# Minibinder design against a colicin D immunity protein domain

The target was a colicin D immunity protein domain-containing protein from a Deltaproteobacteria bacterium, and the sequence used may be one domain of it.

Target sequence: MTKRQKECLREYITLLRDFVAGKIDSAAFETSYLKKFKTEETELPEFAFLALDRLFADVDAYCGDINLRPSTLDGIGDEELRTSAKRALSQLAQIA

Starting binder, an 85-residue minibinder: SEFRERIEKYFEEYKEVDDNLEEVEEVLEKLEDLLDEIKLEEEETEDEDDAEDLKEDRVYIMWKIRRVEVNLKELRKKKAKEELQ

Modelled complex:
């Protein structure tokens, strides 16, 4: 991996660690993750993309309003999102 | 590869219409069709170097598709909110 790719990957890892550690809540994580993923210009290798894309699917499905979850058939809650973030962190930490 | 230029053409088309729900949906369909073409070519190619180039194109277009999908979700939320008023 290039220096730019390693730096980019470390930024994702930092965000994931903060969320997993409880330093930011699910809503802040969702906002930050979607913004970073949406604007990503670094061409990361396939293994990094697959880990981030798998997490993206869960972030995209996340619904933080418990009153709205019964009305969304595929929504996930805070605990499921945190589990997905832990998985992605483990995958990325092995590479970095 | 020749796919990179086609990906960039459709993504530029997206950027020109990125606030129009129907136009964004049309460009997303073009990108998804192009992804299918890349996947098929990747499956059929036997040359290791060519397969690696196609894999890179597949990852590249998937990043573009995800960016379009996030914007599309936001456009759909905005439209739904306006209709409730």
């Amino acid at each position: 991996m290039t220096k730019r790719q390693k730096e980019c990957l470390r930024e994702y890892i930092t965000l994931l660690r903060d969320f997993v550690a409880g330093k930011i809540d699910s809503a802040a994580f969702e906002t930050s993750y979607l913004k970073k993923f949406k604007t990503e210009e670094t061409e990361l290798p396939e293994f990094a993309f697959l880990a981030l894309d798998r997490l993206f699917a869960d972030v995209d499905a996340y619904c933080g309003d418990i009153n709205l979850r019964p009305s969304t058939l595929d929504g996930i809650g805070d605990e499921e999102l945190r589990t997905s973030a832990k998985r992605a962190l483990s995958q990325l930490a092995q590479i970095a | 590869s020749e796919f990179r230029e086609r990906i960039e053409k459709y993504f530029e088309e997206y950027k020109e219409v990125d606030d129009n729900l129907e136009e964004v949906e049309e460009v997303l369909e073009k990108l998804e069709d192009l992804l299918d073409e890349i996947k098929l070519e990747e499956e059929e190619t036997e040359d290791e170097d060519d397969a690696e180039d196609l894999k890179e194109d597949r990852v590249y277009i998937m990043w573009k598709i995800r960016r379009v999908e996030v914007n599309l979700k936001e456009l759909r939320k905005k439209k739904a909110k306006e209709e409730l008023q």

The target's site combined helical residues (Leu34, Phe37, Lys38, Thr39, Glu46, Phe49, Asp53, Phe56 and Asp60) with a largely acidic loop from Glu40 to Leu44. The binder met it mainly through helix 3.

All structures and binding effects here were computed, not measured. Each variant was built on and compared with the template, meaning the best design up to that point. Substitutions always refer to the binder.

## The nonpolar face of helix 3

The first substitution was p.Val70Ile, where valine lay against target Lys38 and Phe56. This variant was predicted to be a stronger binder and became the template. Isoleucine kept the same partners, although binder Trp63 lost touch with target Leu44. The extra carbon probably filled the space between the phenyl ring and the lysine's hydrocarbon stem more fully.

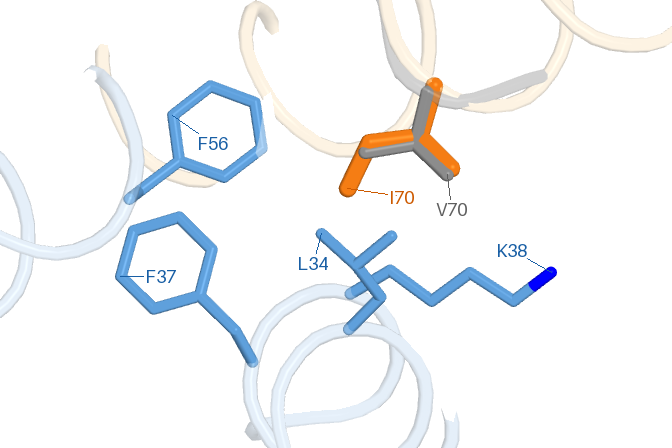
The p.Val70Ile substitution beside target Leu34, Phe37, Lys38 and Phe56, with the old side chain gray, the new one orange and target residues blue. Only one of the repeated predictions is pictured each time, with dashes for its possible hydrogen bonds; the discussion ignores those that don't recur across predictions.

The next variant combined p.Arg58Asn, p.Met62Tyr and p.Ile70Trp. Arg58 had formed a salt bridge with target Glu46, Met62 had rested on Phe49, and Ile70 on Lys38 and Phe56. With these substitutions present, the binder's predicted hold loosened greatly. No reliable bound arrangement emerged. Lost charge pairing or crowding by the larger rings could have been responsible, but the effects could not be separated.

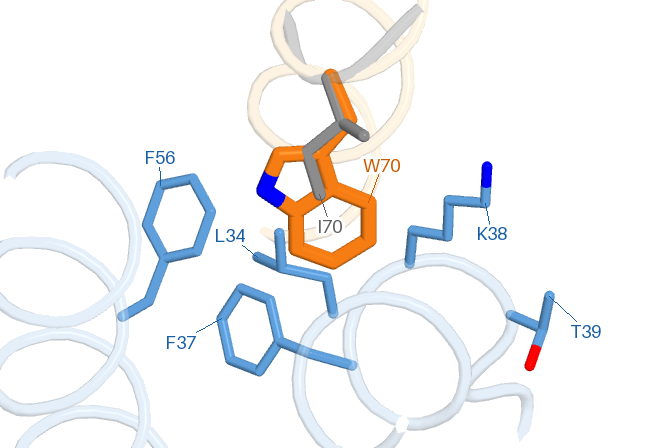
The p.Ile70Trp substitution, overlaid on the template's pose, with target Leu34, Phe37, Lys38, Thr39 and Phe56.

In helix 3, p.Val59Leu replaced a valine that touched target Glu46 and Phe49. In the model, this mutant looked like a step backward. Leucine reached the same residues and binder Trp63 regained target Leu44, but binder Glu74 lost its salt bridge to target Lys38. The different branching may have disturbed how the helix sat.

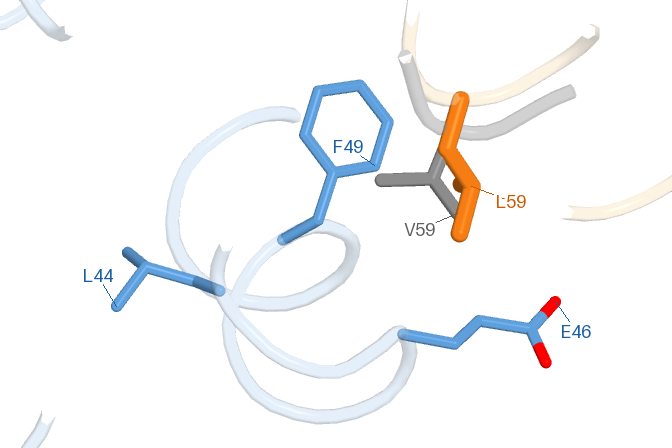
The p.Val59Leu substitution with target Leu44, Glu46 and Phe49.

## Around the acidic loop

On helix 1, p.Arg4Phe replaced an arginine paired with target Glu43. It was predicted to weaken binding. Phenylalanine found no lasting contact, so the salt bridge was apparently given up for nothing in return.

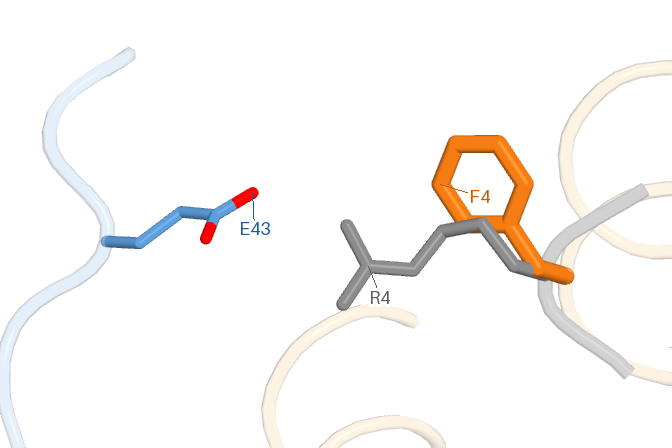
The p.Arg4Phe substitution with target Glu43.

The substitution p.Trp63Gln exchanged a large ring that lay against target Phe37, Glu40 and Phe49. The variant was predicted to be a far stronger binder and became the template. Glutamine hydrogen-bonded to the backbone of target Thr42 and Leu44 while packing against Leu44 and Phe49. Binder Arg66 gained packing on target Phe49 and Asp53, and binder Arg67 a hydrogen bond to the Glu40 backbone. A slim amide probably satisfied the loop's exposed backbone better than the indole had, and let its neighbors settle closer.

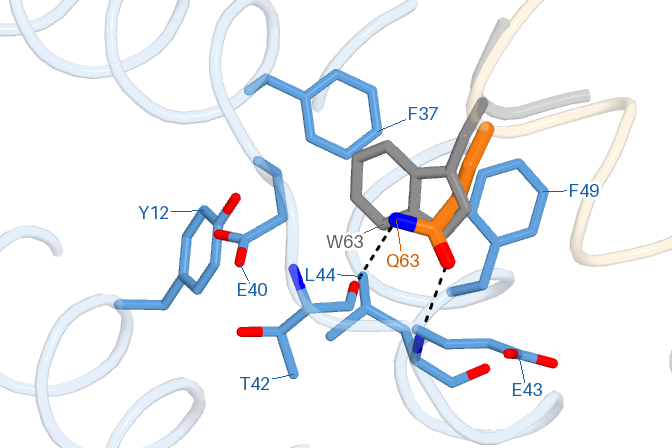
The p.Trp63Gln substitution with target Tyr12, Phe37, Glu40, Thr42, Glu43, Leu44 and Phe49.

Another variant joined p.Arg4Glu, p.Val59Met and p.Arg67Met. Arg4 had paired with target Glu43, and Val59 had touched Glu46 and Phe49. Arg67 had bridged to target Glu41, packed against Lys38 and Thr39, and hydrogen-bonded to the backbone of Lys38 and Glu40. With this set in place, the modelled grip slackened sharply. Glu4 had no stable partner, Met59 kept valine's contacts, and Met67 retained only packing on target Lys38. The binder shifted, and its Gln63 traded the target's Thr42 and Leu44 backbone for that of Glu40. Removing positive charge opposite an acidic loop was a plausible cause, though no substitution was isolated.

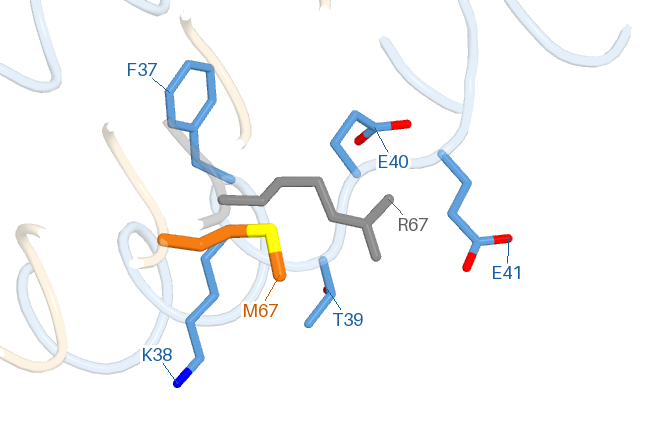
The p.Arg67Met substitution with target Phe37, Lys38, Thr39, Glu40 and Glu41.

## Opposite Glu46 and Phe49

The p.Val59Leu substitution was tried again, now alongside Gln63, with valine still touching target Glu46 and Phe49. The computed result looked like a long step backward. Leucine kept those contacts, but binder Arg58 lost its bridge to target Glu46. Binder Gln63 let go of target Leu44 and picked up the Glu40 backbone. The larger penalty in this template may have reflected disruption of the glutamine's fit.

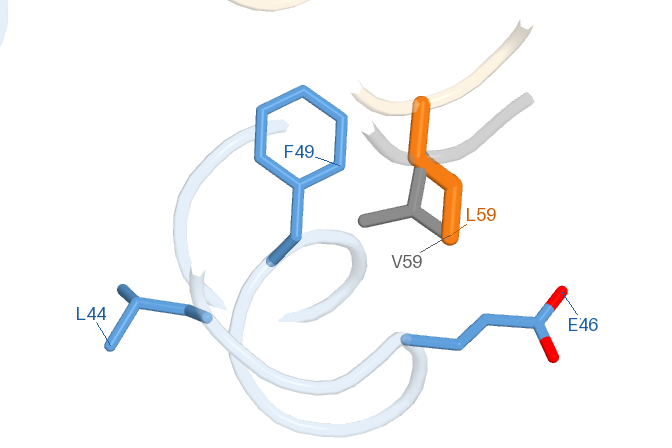
The p.Val59Leu substitution with target Leu44, Glu46 and Phe49.

The same valine, against target Glu46 and Phe49, was then changed by p.Val59Tyr. This was predicted to leave binding about unchanged, and the template stayed. Tyrosine additionally reached target Leu50, while binder Lys55 lost its packing on target Glu46 and Arg58 its bridge to it. Gains and losses perhaps cancelled. Since tyrosine was tolerated, size alone could not explain leucine's results.

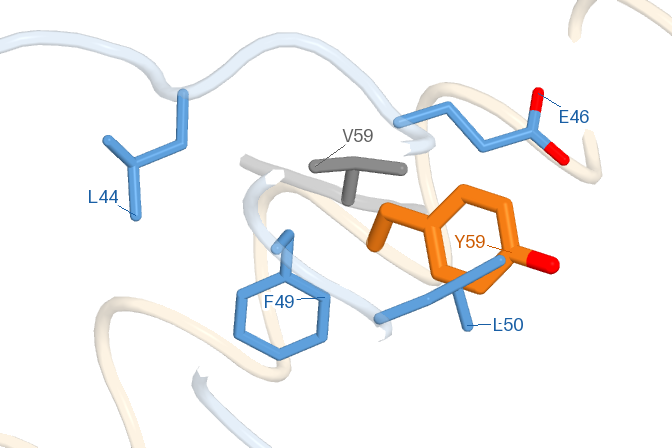
The p.Val59Tyr substitution with target Leu44, Glu46, Phe49 and Leu50.

## Around Lys38 and Glu43

The substitution p.Glu74Arg reversed the charge of a glutamate that packed against target Lys38 and formed a salt bridge with it. The variant was predicted to be a weaker binder. Arginine placed positive charge near that lysine, and binder Asn71 lost its hydrogen bond and packing there. Attraction had probably turned into repulsion.

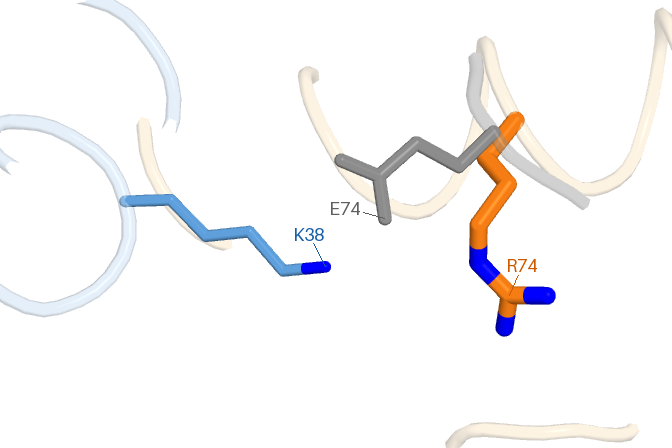
The p.Glu74Arg substitution with target Lys38.

With p.Arg4Ile, the arginine bridging to target Glu43 was replaced again. The binder's hold was expected to loosen as a result. Like phenylalanine, isoleucine made no persistent contact, suggesting that this position needed a long, positive side chain to reach the glutamate.

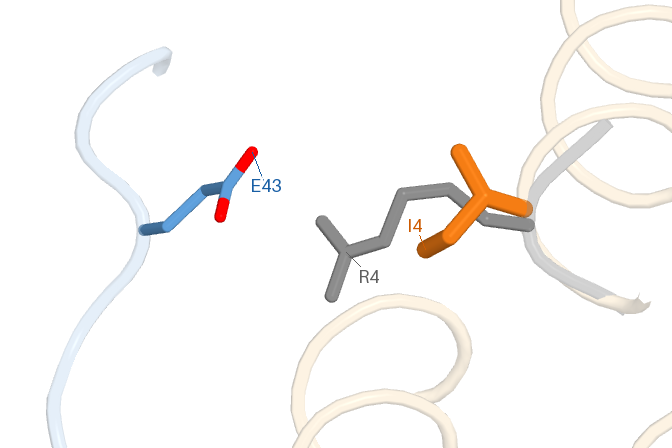
The p.Arg4Ile substitution with target Glu43.

Next, p.Ile70His replaced an isoleucine that by then nestled among target Leu34, Phe37, Lys38 and Phe56. In the prediction, this mutant looked like a major setback. Histidine touched only Phe56, and binder Arg66, Arg67 and Asn71 lost contacts with target Phe56, Thr39 and Lys38, respectively. A flat, polar ring seemed poorly matched to this mostly hydrocarbon patch.

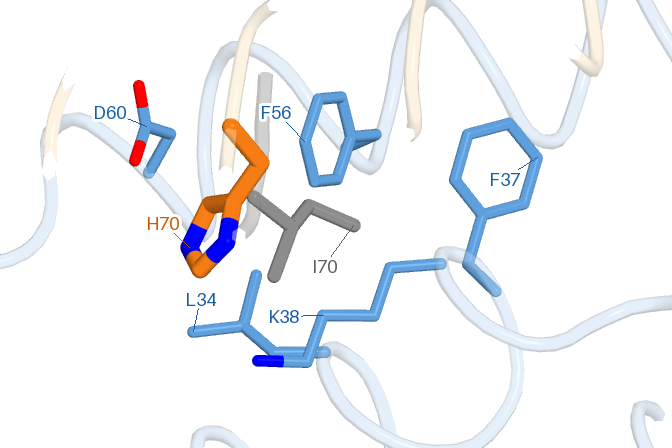
The p.Ile70His substitution with target Leu34, Phe37, Lys38, Phe56 and Asp60.

## Along the length of helix 3

One variant brought together p.Tyr60Leu, p.Arg67Lys and p.Glu69Gln. Tyr60 had leaned on target Glu43, Arg67 had engaged the stretch from Lys38 to Glu41, and Glu69 had only grazed Phe56. The combination was predicted to strengthen binding and became the template. Leu60 and Gln69 made much the same contacts as their predecessors. Lys67 kept the target Glu41 bridge and Glu40 backbone bond, and packed against Lys38 and Glu40. Binder Lys55 lost its bridge to target Glu46, and binder Asn71 its contacts with Lys38. The contacts did not explain the gain, and no single substitution could be credited.

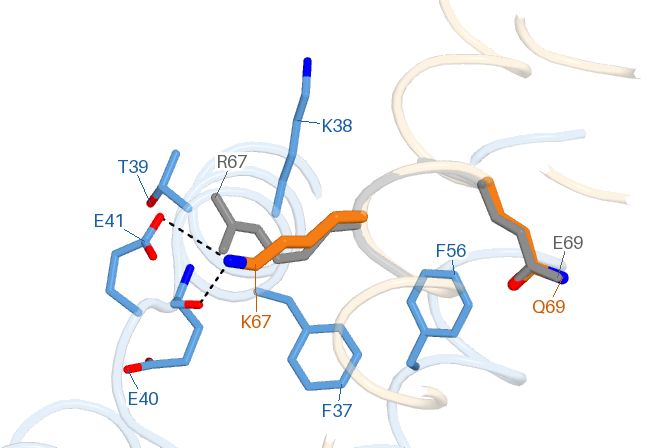
The p.Arg67Lys and p.Glu69Gln substitutions with target Phe37, Lys38, Thr39, Glu40, Glu41 and Phe56.

The following variant carried p.Lys55Arg, p.Gln63Asp and p.Lys77Tyr. Lys55 had touched target Glu46, Gln63 had held the Thr42 and Leu44 backbone and packed on Leu44 and Phe49, and Lys77 had lacked a regular partner. It was predicted to be a far weaker binder. Arg55 gained a bridge to Glu46 and Tyr77 stayed unengaged, while Asp63 kept only Phe49. Binder Lys67 lost its bridge to target Glu41, and Ile70 its packing on Phe37. The short, negative aspartate, unable to donate hydrogen bonds to the acidic loop, was the likeliest cause, though it was not tested alone.

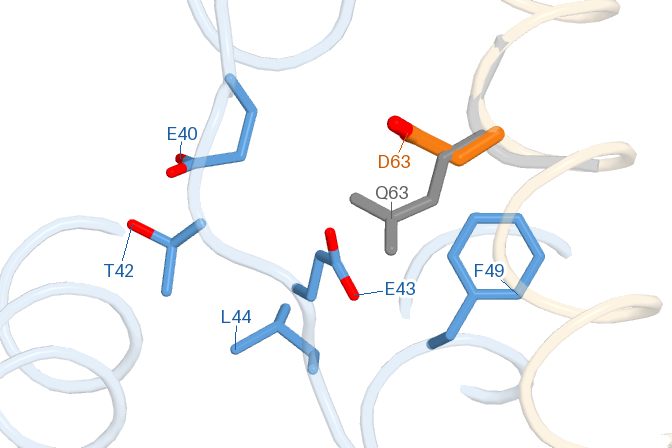
The p.Gln63Asp substitution with target Glu40, Thr42, Glu43, Leu44 and Phe49.

Then p.Val59Ile, p.Gln63Asn and p.Arg66Tyr were made together. Val59 had touched target Glu46 and Phe49, and Gln63 the loop backbone, Leu44 and Phe49. Arg66 had lain against Phe37, Asp53 and Phe56, forming a salt bridge with that aspartate. With all of them present, the predicted hold loosened drastically. The complex could not be modelled with confidence. A shortened amide and a missing positive charge were both possible reasons.

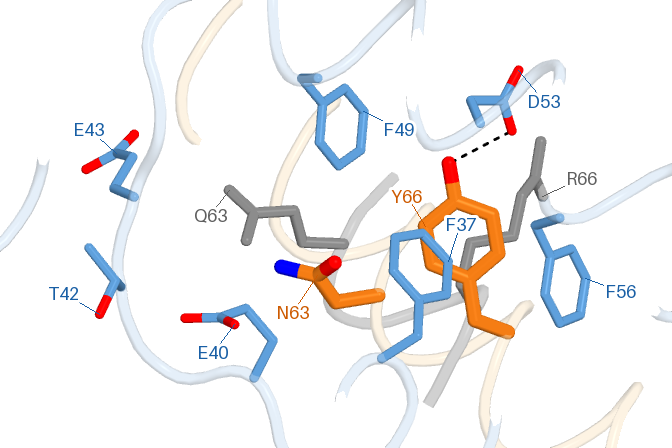
The p.Arg66Tyr and p.Gln63Asn substitutions with target Phe37, Glu40, Thr42, Glu43, Phe49, Asp53 and Phe56.

The substitution p.Glu74Lys replaced the glutamate bridging to target Lys38. In the model, it looked like a step backward. The new lysine sat near the target's, and binder Ile70 lost target Leu34 and Phe37. As with arginine here, like charges probably repelled.

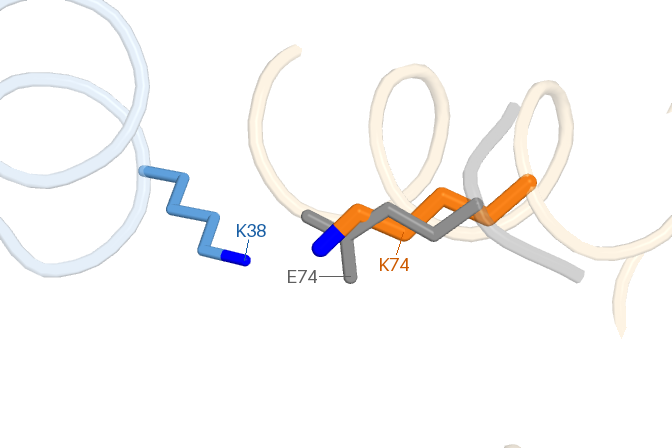
The p.Glu74Lys substitution with target Lys38.

The substitution p.Asp53Glu lengthened the binder's own Asp53, which had no consistent contact with the target. It was predicted to leave binding essentially unchanged, and the template stayed. Glutamate also remained out of contact, which probably explained the lack of effect.

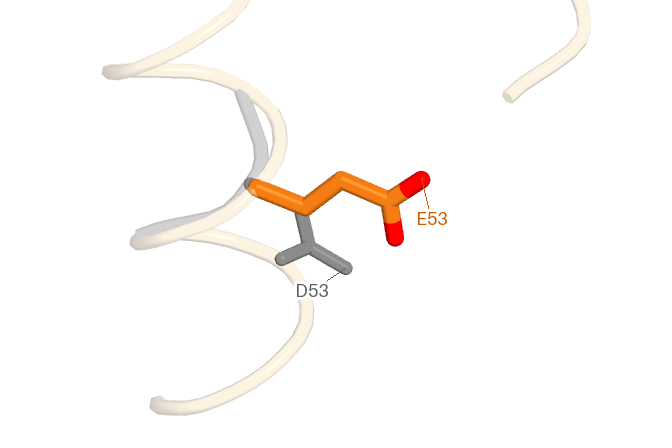
The p.Asp53Glu substitution, with no target residue near enough to be drawn.

## The resulting design

The best design overall carried p.Tyr60Leu, p.Trp63Gln, p.Arg67Lys, p.Glu69Gln and p.Val70Ile. It was predicted to bind far better than the starting binder, with a confidently modelled interface.

Final sequence: SEFRERIEKYFEEYKEVDDNLEEVEEVLEKLEDLLDEIKLEEEETEDEDDAEDLKEDRVLIMQKIRKVQINLKELRKKKAKEELQ

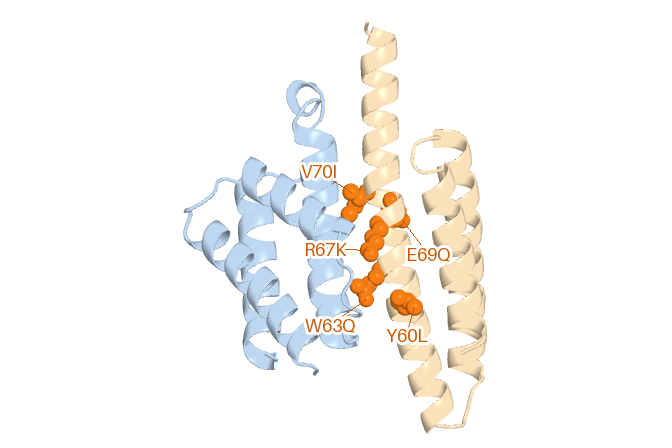
The whole final complex, with the target pale blue, the binder pale orange and side chains that differ from the start as orange spheres.

## What the target wants from a binder

The predictions favored glutamine at binder position 63, hydrogen-bonding to the target's loop backbone, and isoleucine at 70, filling the patch formed by target Leu34, Phe37, Lys38 and Phe56. Valine at 59 suited target Glu46 and Phe49, and tyrosine did about as well.

They also favored complementary charges, most clearly binder Arg4 opposite target Glu43 and binder Glu74 opposite Lys38. The best model further paired binder Arg58, Arg66, Lys67 and Lys73 with target Glu46, Asp53, Glu41 and Asp60, respectively, and rested binder Met62 on Phe49, although these positions were never varied alone.

The predictions argued against nonpolar residues at binder position 4, leucine at 59, tryptophan at 63, histidine at 70 and positive charge at 74. Shorter side chains at 63 and uncharged ones at 58, 66 or 67 also warranted caution, on the less direct evidence of combined substitutions.